Researcher: The target is a DUF411 domain-containing protein from Methylocystis: MSRLLSRREAALFLSAAGAALLPGAARAAESRKMVVHKSPTCGCCGGWAARMRAEGYVVEEINEADMKAVKARLGVPESMASCHTAELEGYVIEGHAPPQAVAKLLNERPKVTGVAAPGMPMGSPGMEMGEPEVYTLYLFDAAGAREFGMWLGDKPV

The starting nanobody, numbered sequentially along its chain, is: QLQLVESGGGLVQAGGSMRLSCAASRNIENYLMGWHRQAPGKQRELVAKIQDWLTGYADSVKGRFTISRDNTKNTVYLQMNSLKVEDTAVYYCAAYDSLGRTEYWGQGTQVTVSS

Predicted complex (target, then binder):
Amino acid sequence: MSRLLSRREAALFLSAAGAALLPGAARAAESRKMVVHKSPTCGCCGGWAARMRAEGYVVEEINEADMKAVKARLGVPESMASCHTAELEGYVIEGHAPPQAVAKLLNERPKVTGVAAPGMPMGSPGMEMGEPEVYTLYLFDAAGAREFGMWLGDKPV
Amino acid sequence: QLQLVESGGGLVQAGGSMRLSCAASRNIENYLMGWHRQAPGKQRELVAKIQDWLTGYADSVKGRFTISRDNTKNTVYLQMNSLKVEDTAVYYCAAYDSLGRTEYWGQGTQVTVSS
Repeated sequence: MSRLLSRREAALFLSAAGAALLPGAARAAESRKMVVHKSPTCGCCGGWAARMRAEGYVVEEINEADMKAVKARLGVPESMASCHTAELEGYVIEGHAPPQAVAKLLNERPKVTGVAAPGMPMGSPGMEMGEPEVYTLYLFDAAGAREFGMWLGDKPV
Repeated sequence: QLQLVESGGGLVQAGGSMRLSCAASRNIENYLMGWHRQAPGKQRELVAKIQDWLTGYADSVKGRFTISRDNTKNTVYLQMNSLKVEDTAVYYCAAYDSLGRTEYWGQGTQVTVSS
């Protein structure tokens, strides 16, 4: 069933392209679906979502009345919390993680709940105001957290 | 147009306290708000920021400064305790939009900490 749907979706896309018969394009678009949970008043979440869209993710933003409940349901520890919580390909992306870090997560596919940029690090995507600071990303699960690199702006250091 | 007006600056002795206010001309509930400062000869730096319940501070002010907001008064505050001469600067209030763009700055208020 899903294979036939994927092939038919790819065929429908090909009617517009003509020159490129790439059956993987429909699967890539579907696999890049991201759901971003945020409070209605989040001032920086839109900037991050816009950056993810620019990287080719299909982003749905959902306003939530109770972000603490969302974070608890998705397994985000309080120490890892940020403004918004995203879901992507079975992972939780907490906060302003740079696109390169999200790509690294998806390439490595570690057995964890997700990746977090705790708080609101200055210079991270959607927080490009004032002096950039070096910040640490963390992989996390129910057992704890471990470092997943240090960043300045959207670049690893 | 959102206008931001800082007040509460002035002269204070080291070890003292001071509270800055940033009055906004309209609702600021959906903005990331911040306090920045610029000392003579130095680059402007963020000292505190607030979005919803989340706050953040520069290392140089952690434990001494507290940012807060009162959305019913469209006002952001910076409570500064245990002031040091190094805290001498022009302090600016800022608001940013949801797309990460710098929207508004106040004109600044001078804080001078004497030894």

Modeller: All structures and binding effects here are computed predictions, not measurements.

Researcher: Does S98R, in CDR3, leave binding intact?

Modeller: No, it is predicted to impair binding. Binder S98 makes backbone hydrogen bonds with target G43, G46 and G47. Arginine yields no reliable pose, perhaps because so close an approach leaves little room.

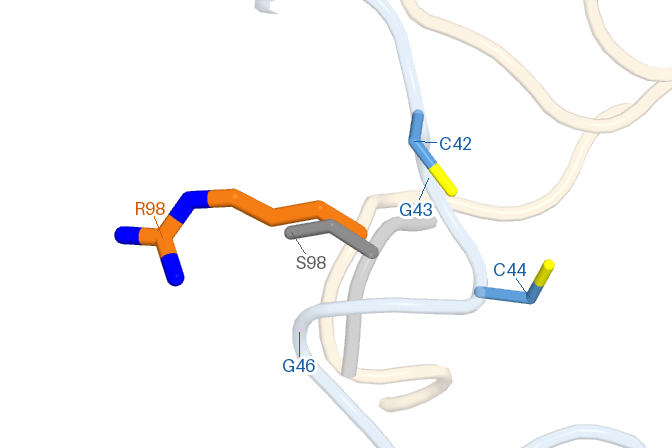
S98R near target C42, G43, C44 and G46, with the old side chain gray, the new one orange and target residues blue. Here and below, any dashes link polar atoms that lie close in one sampled model; the text counts only contacts that most of the models share.

Researcher: Would N30S, in CDR1, be a step backward?

Modeller: No, a large predicted step forward, and it becomes the parent. Asparagine rests against target T41, whereas serine makes a backbone hydrogen bond with target G43. The binder shifts, bringing its L32, Q51 and Y96 against target M122, C44 and E128, respectively. The smaller residue may let the loop settle better.

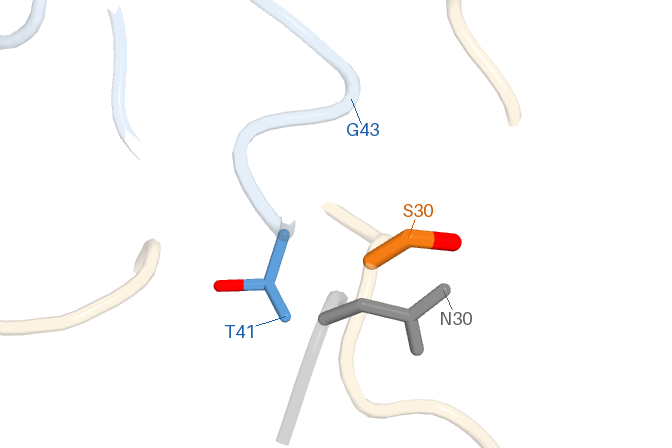
N30S with target T41 and G43.

Researcher: Would skipping T55L/A95W mean missing a better binder?

Modeller: No, predicted binding declines sharply. Either residue at binder position 55 only grazes target M120, and tryptophan loses alanine's faint contact with target M129. The pose moves and binder S30 loses its bond to target G43, though neither edit can be blamed alone.

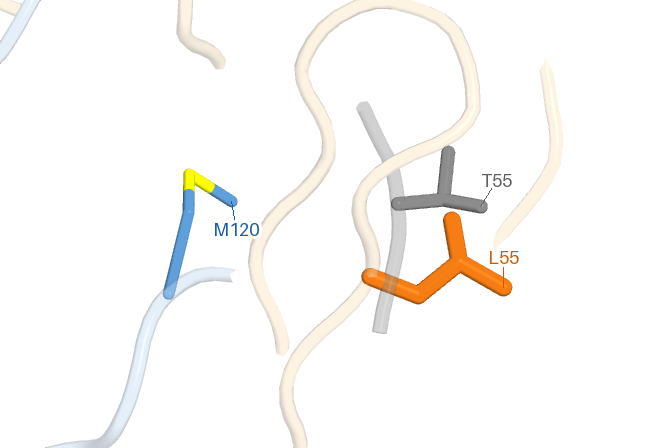
T55L beside target M120.

Researcher: Does K49R/L54Y, in CDR2, preserve binding?

Modeller: No, modelled binding is far worse. Binder K49 bonds to the target's M120 backbone and forms a salt bridge with its E133, while binder L54 nestles against target S82, C83 and M120. The larger replacements may crowd this patch, but there is no dependable pose to show it.

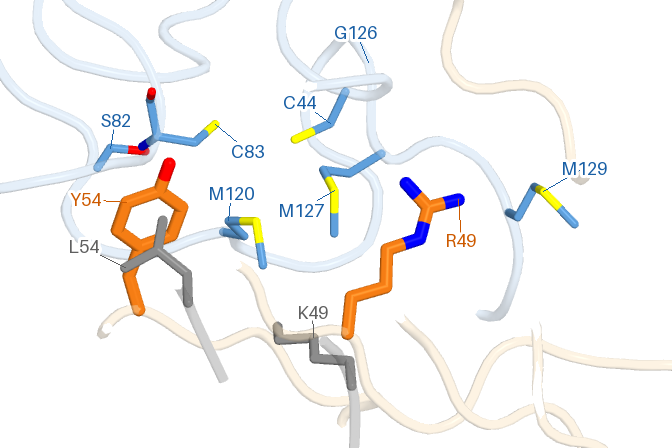
K49R/L54Y with target S82, C83, M120 and M127.

Researcher: Would E29T/Q51F set the binder back?

Modeller: Yes, predicted binding worsens greatly. Threonine gives up binder E29's contact with target T41. Phenylalanine still touches target C42 and M120, but cannot reproduce glutamine's hydrogen bonds to the target backbone at T41 and C44. Either loss could matter.

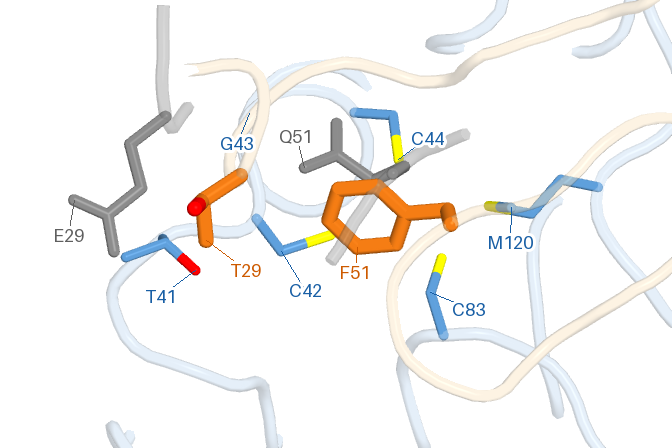
E29T/Q51F with target T41, C42, C44 and M120.

Researcher: If I drop L54R, do I miss an improvement?

Modeller: No, expected binding falls steeply, with no trustworthy pose. A long, charged side chain probably suits leucine's largely nonpolar site at target C83 and M120 poorly.

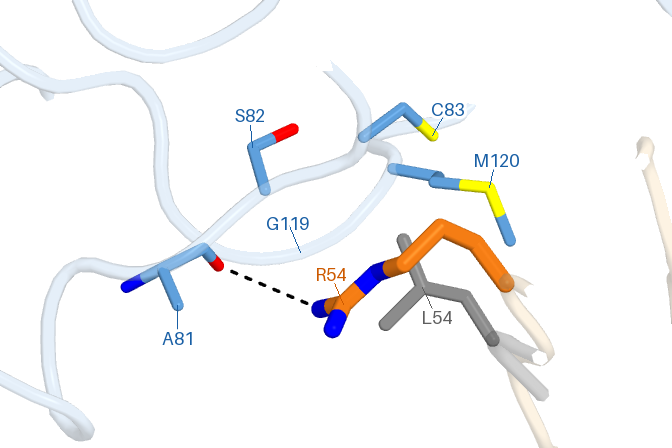
L54R with target S82, C83 and M120.

Researcher: Does S30F/L54I leave binding intact?

Modeller: Yes, it is essentially untouched in the prediction, so the parent stays. In a shifted pose, binder F30 lies against target S39 and P40, and its backbone bonds to target T41 instead of G43. Isoleucine keeps target S82 and M120, trading C83 for A81 and G119. Gains and losses may cancel.

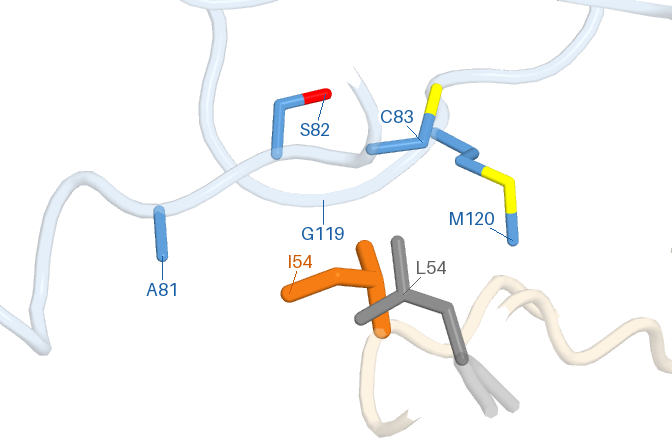
L54I with target A81, S82, G119 and M120.

Researcher: Would D52E/A95M be a step backward?

Modeller: Yes, a large one in the model. Binder D52, in CDR2, hydrogen-bonds to target S39 and T41, while the longer glutamate keeps only S39. Methionine finds no lasting partner. Aspartate's reach seems better suited, although the edits are not separated.

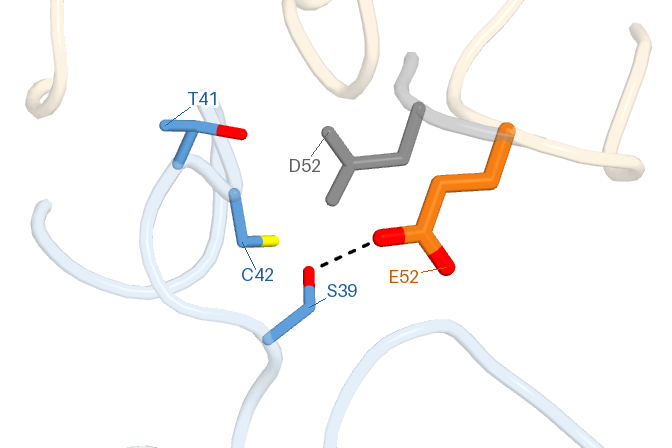
D52E with target S39, T41 and C42.

Researcher: Would leaving out Y96T cost me a better binder?

Modeller: No, predicted binding is much weaker, and the pose becomes uncertain. This CDR3 tyrosine lies along target M127, E128 and M129 and hydrogen-bonds to E128. Threonine is probably too short to cover that loop.

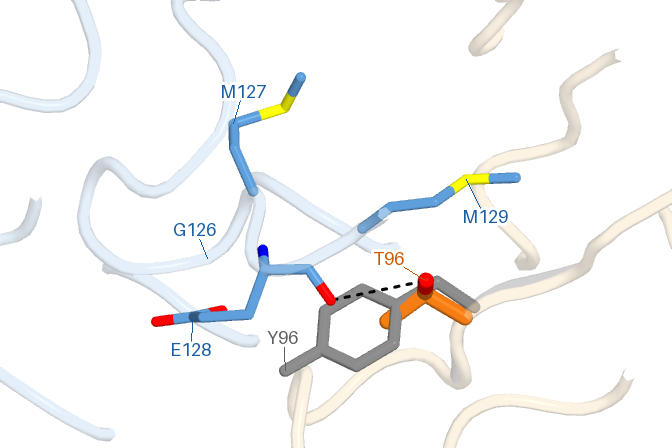
Y96T with target M127, E128 and M129.

Researcher: Does binding hold up with L54Y/L99T?

Modeller: No, it is predicted to suffer badly. Tyrosine keeps leucine's partners and adds target K71, while threonine loses target G46. Binder S30 and Q51 also lose their bonds to target G43 and T41, respectively, which may outweigh the added packing.

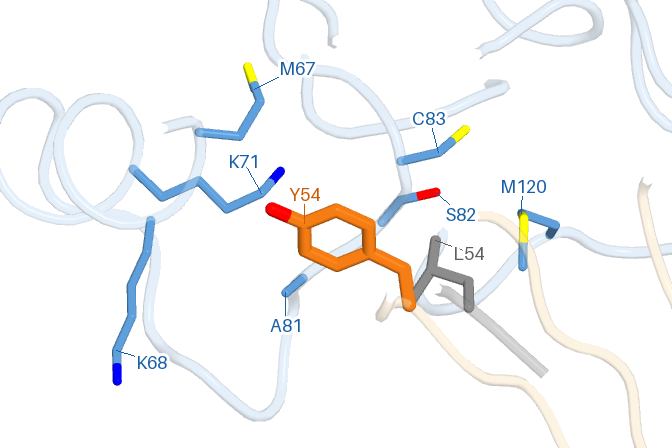
L54Y with target K71, S82, C83 and M120.

Researcher: Would L54I alone be a setback?

Modeller: Yes, computed binding worsens greatly. Isoleucine retains target S82, C83 and M120, but binder L32, Y96 and E103 lose packing against target M122, E128 and M129, respectively. Branching nearer the backbone may disturb the wider fit, a cost that S30F apparently offsets in the earlier pair.

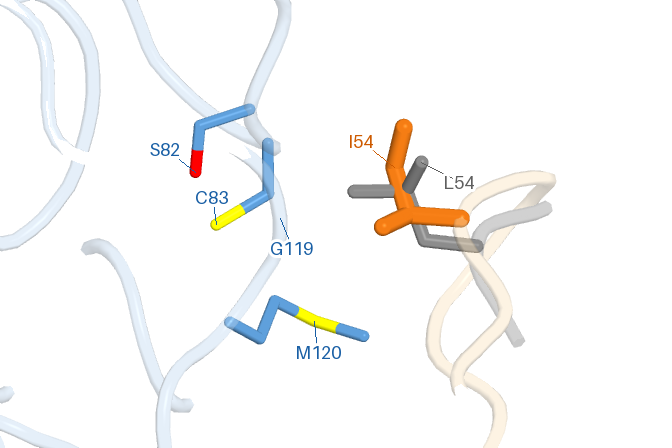
L54I with target S82, C83, G119 and M120.

Researcher: Would dropping S98A/E103T mean missing a better binder?

Modeller: Yes, it is predicted to bind better and becomes the parent. In CDR3, alanine stays against target G126 without serine's hydrogen bond. Threonine only brushes the target loop where glutamate touches M129 and bonds to the G130 backbone. Binder H36 gains contact with target M129, but the contacts do not readily explain the improvement.

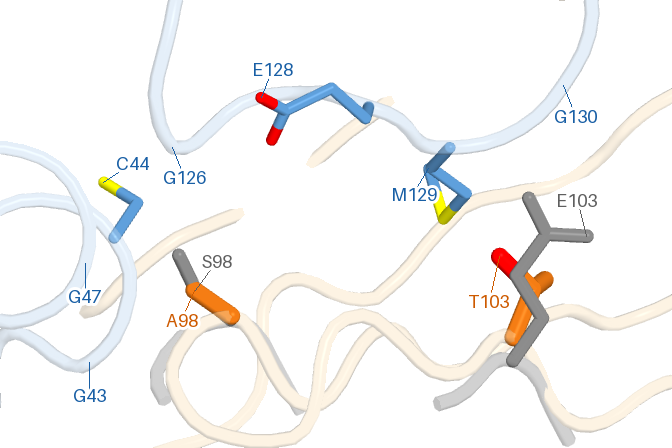
S98A/E103T with target G126, E128, M129 and G130.

Researcher: Does L54V leave binding intact?

Modeller: No, it severely impairs modelled binding. Valine keeps target C83 and M120 but exchanges S82 for G119, and binder Q51 loses its bond to target C44. As with isoleucine, being hydrophobic seems insufficient without leucine's shape.

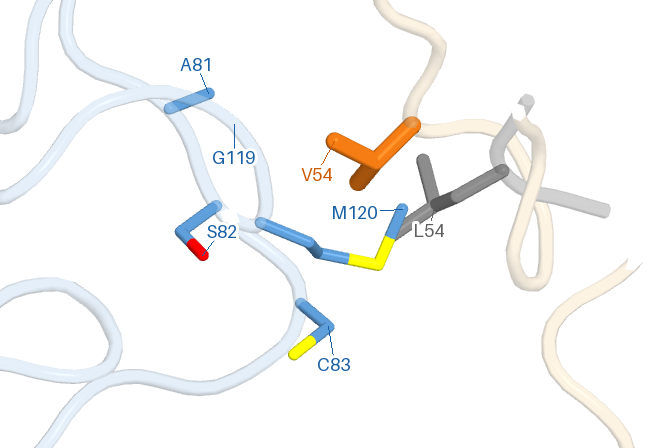
L54V with target S82, C83, G119 and M120.

Researcher: Would G100A/T103E be a step backward?

Modeller: No, a predicted step forward, giving a new parent. The restored glutamate regains target M129 and the bond to the G130 backbone. Binder R44 adds a salt bridge to target E131, and binder D52 a bond to the target's C42 backbone. Alanine, like glycine, has no stable target contact. It might stiffen CDR3, but its share is not isolated.

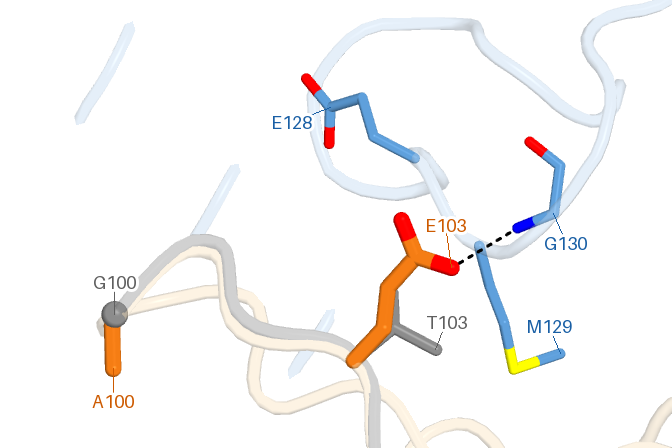
G100A/T103E with target E128, M129 and G130.

Researcher: If I skip E29R/A98S, do I miss an improvement?

Modeller: No, predicted binding is about the same, and the parent stays. Arginine touches target T41 as glutamate does, suggesting that charge matters little there. Serine recovers its bond to the target's G126 backbone, while binder D52 loses its bond to target C42.

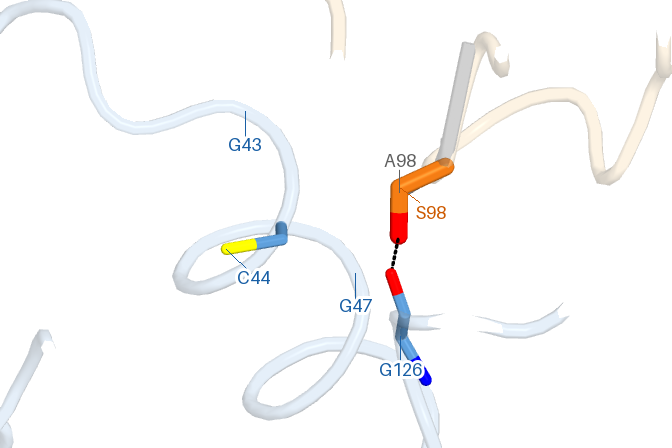
A98S with target G43, C44, G47 and G126.

Researcher: Does A94S preserve binding?

Modeller: Yes, computed binding is essentially unchanged, so the parent is kept. The more polar serine only skims target M129, which alanine packs against. Binder W105 picks up that methionine as binder L32 moves to target M122, possibly compensating.

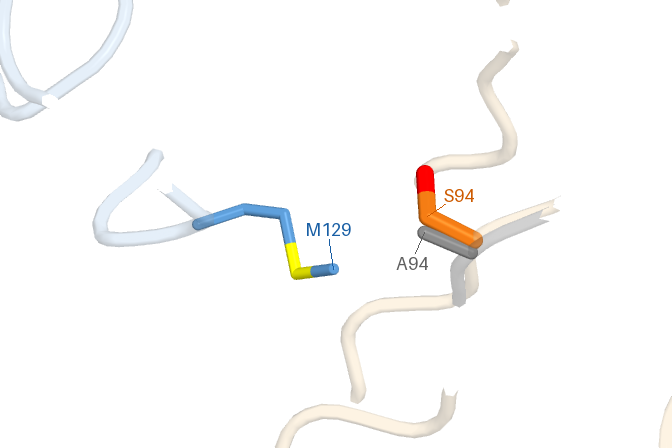
A94S beside target M129.

Researcher: Would S30R/A98E set the binder back?

Modeller: Yes, predicted binding is far worse. Arginine touches target T41 but lacks serine's backbone bond to target G43. Glutamate keeps target G126 and reaches C44, placing a charge where it has no evident partner. Binder Q51 also loses its bond to target T41. Either edit could be responsible.

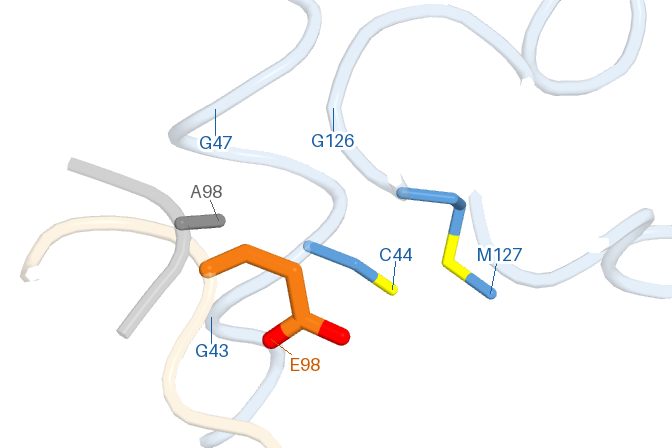
A98E with target C44, G126 and M127.

Researcher: Which design comes out best overall?

Modeller: The one carrying N30S/S98A/G100A, with a confidently modelled interface and far better predicted binding than the start: QLQLVESGGGLVQAGGSMRLSCAASRNIESYLMGWHRQAPGKQRELVAKIQDWLTGYADSVKGRFTISRDNTKNTVYLQMNSLKVEDTAVYYCAAYDALARTEYWGQGTQVTVSS

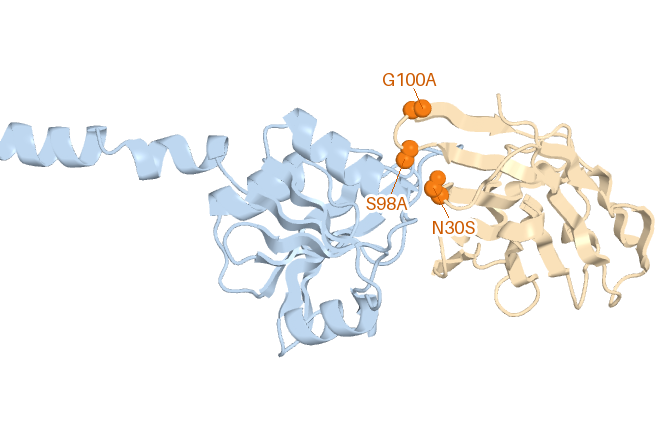
The final complex, with the target pale blue, the binder pale orange and the side chains changed by N30S/S98A/G100A as orange spheres.

Researcher: What does this target want from a binder?

Modeller: The predictions favor hydrogen bonds along target S39 to C44, supplied by the backbone of a small serine at binder position 30, glutamine at 51 and aspartate at 52. Around target M120, they favor lysine at binder position 49, which also pairs with target E133, and leucine at 54. The target loop from G126 to E131 suits the binder's aromatic Y96, a small alanine or serine at 98, and nonpolar packing from L32. Binder E103 bonds to that loop's backbone, while binder R44 and R101 pair with target E131 and E128.

The clearest things to avoid in the binder are arginine, isoleucine or valine alone at 54, threonine at 96 and arginine at 98. Tyrosine at 54, phenylalanine at 51 and glutamate at 52 or 98 also look unfavorable, though only paired edits support that.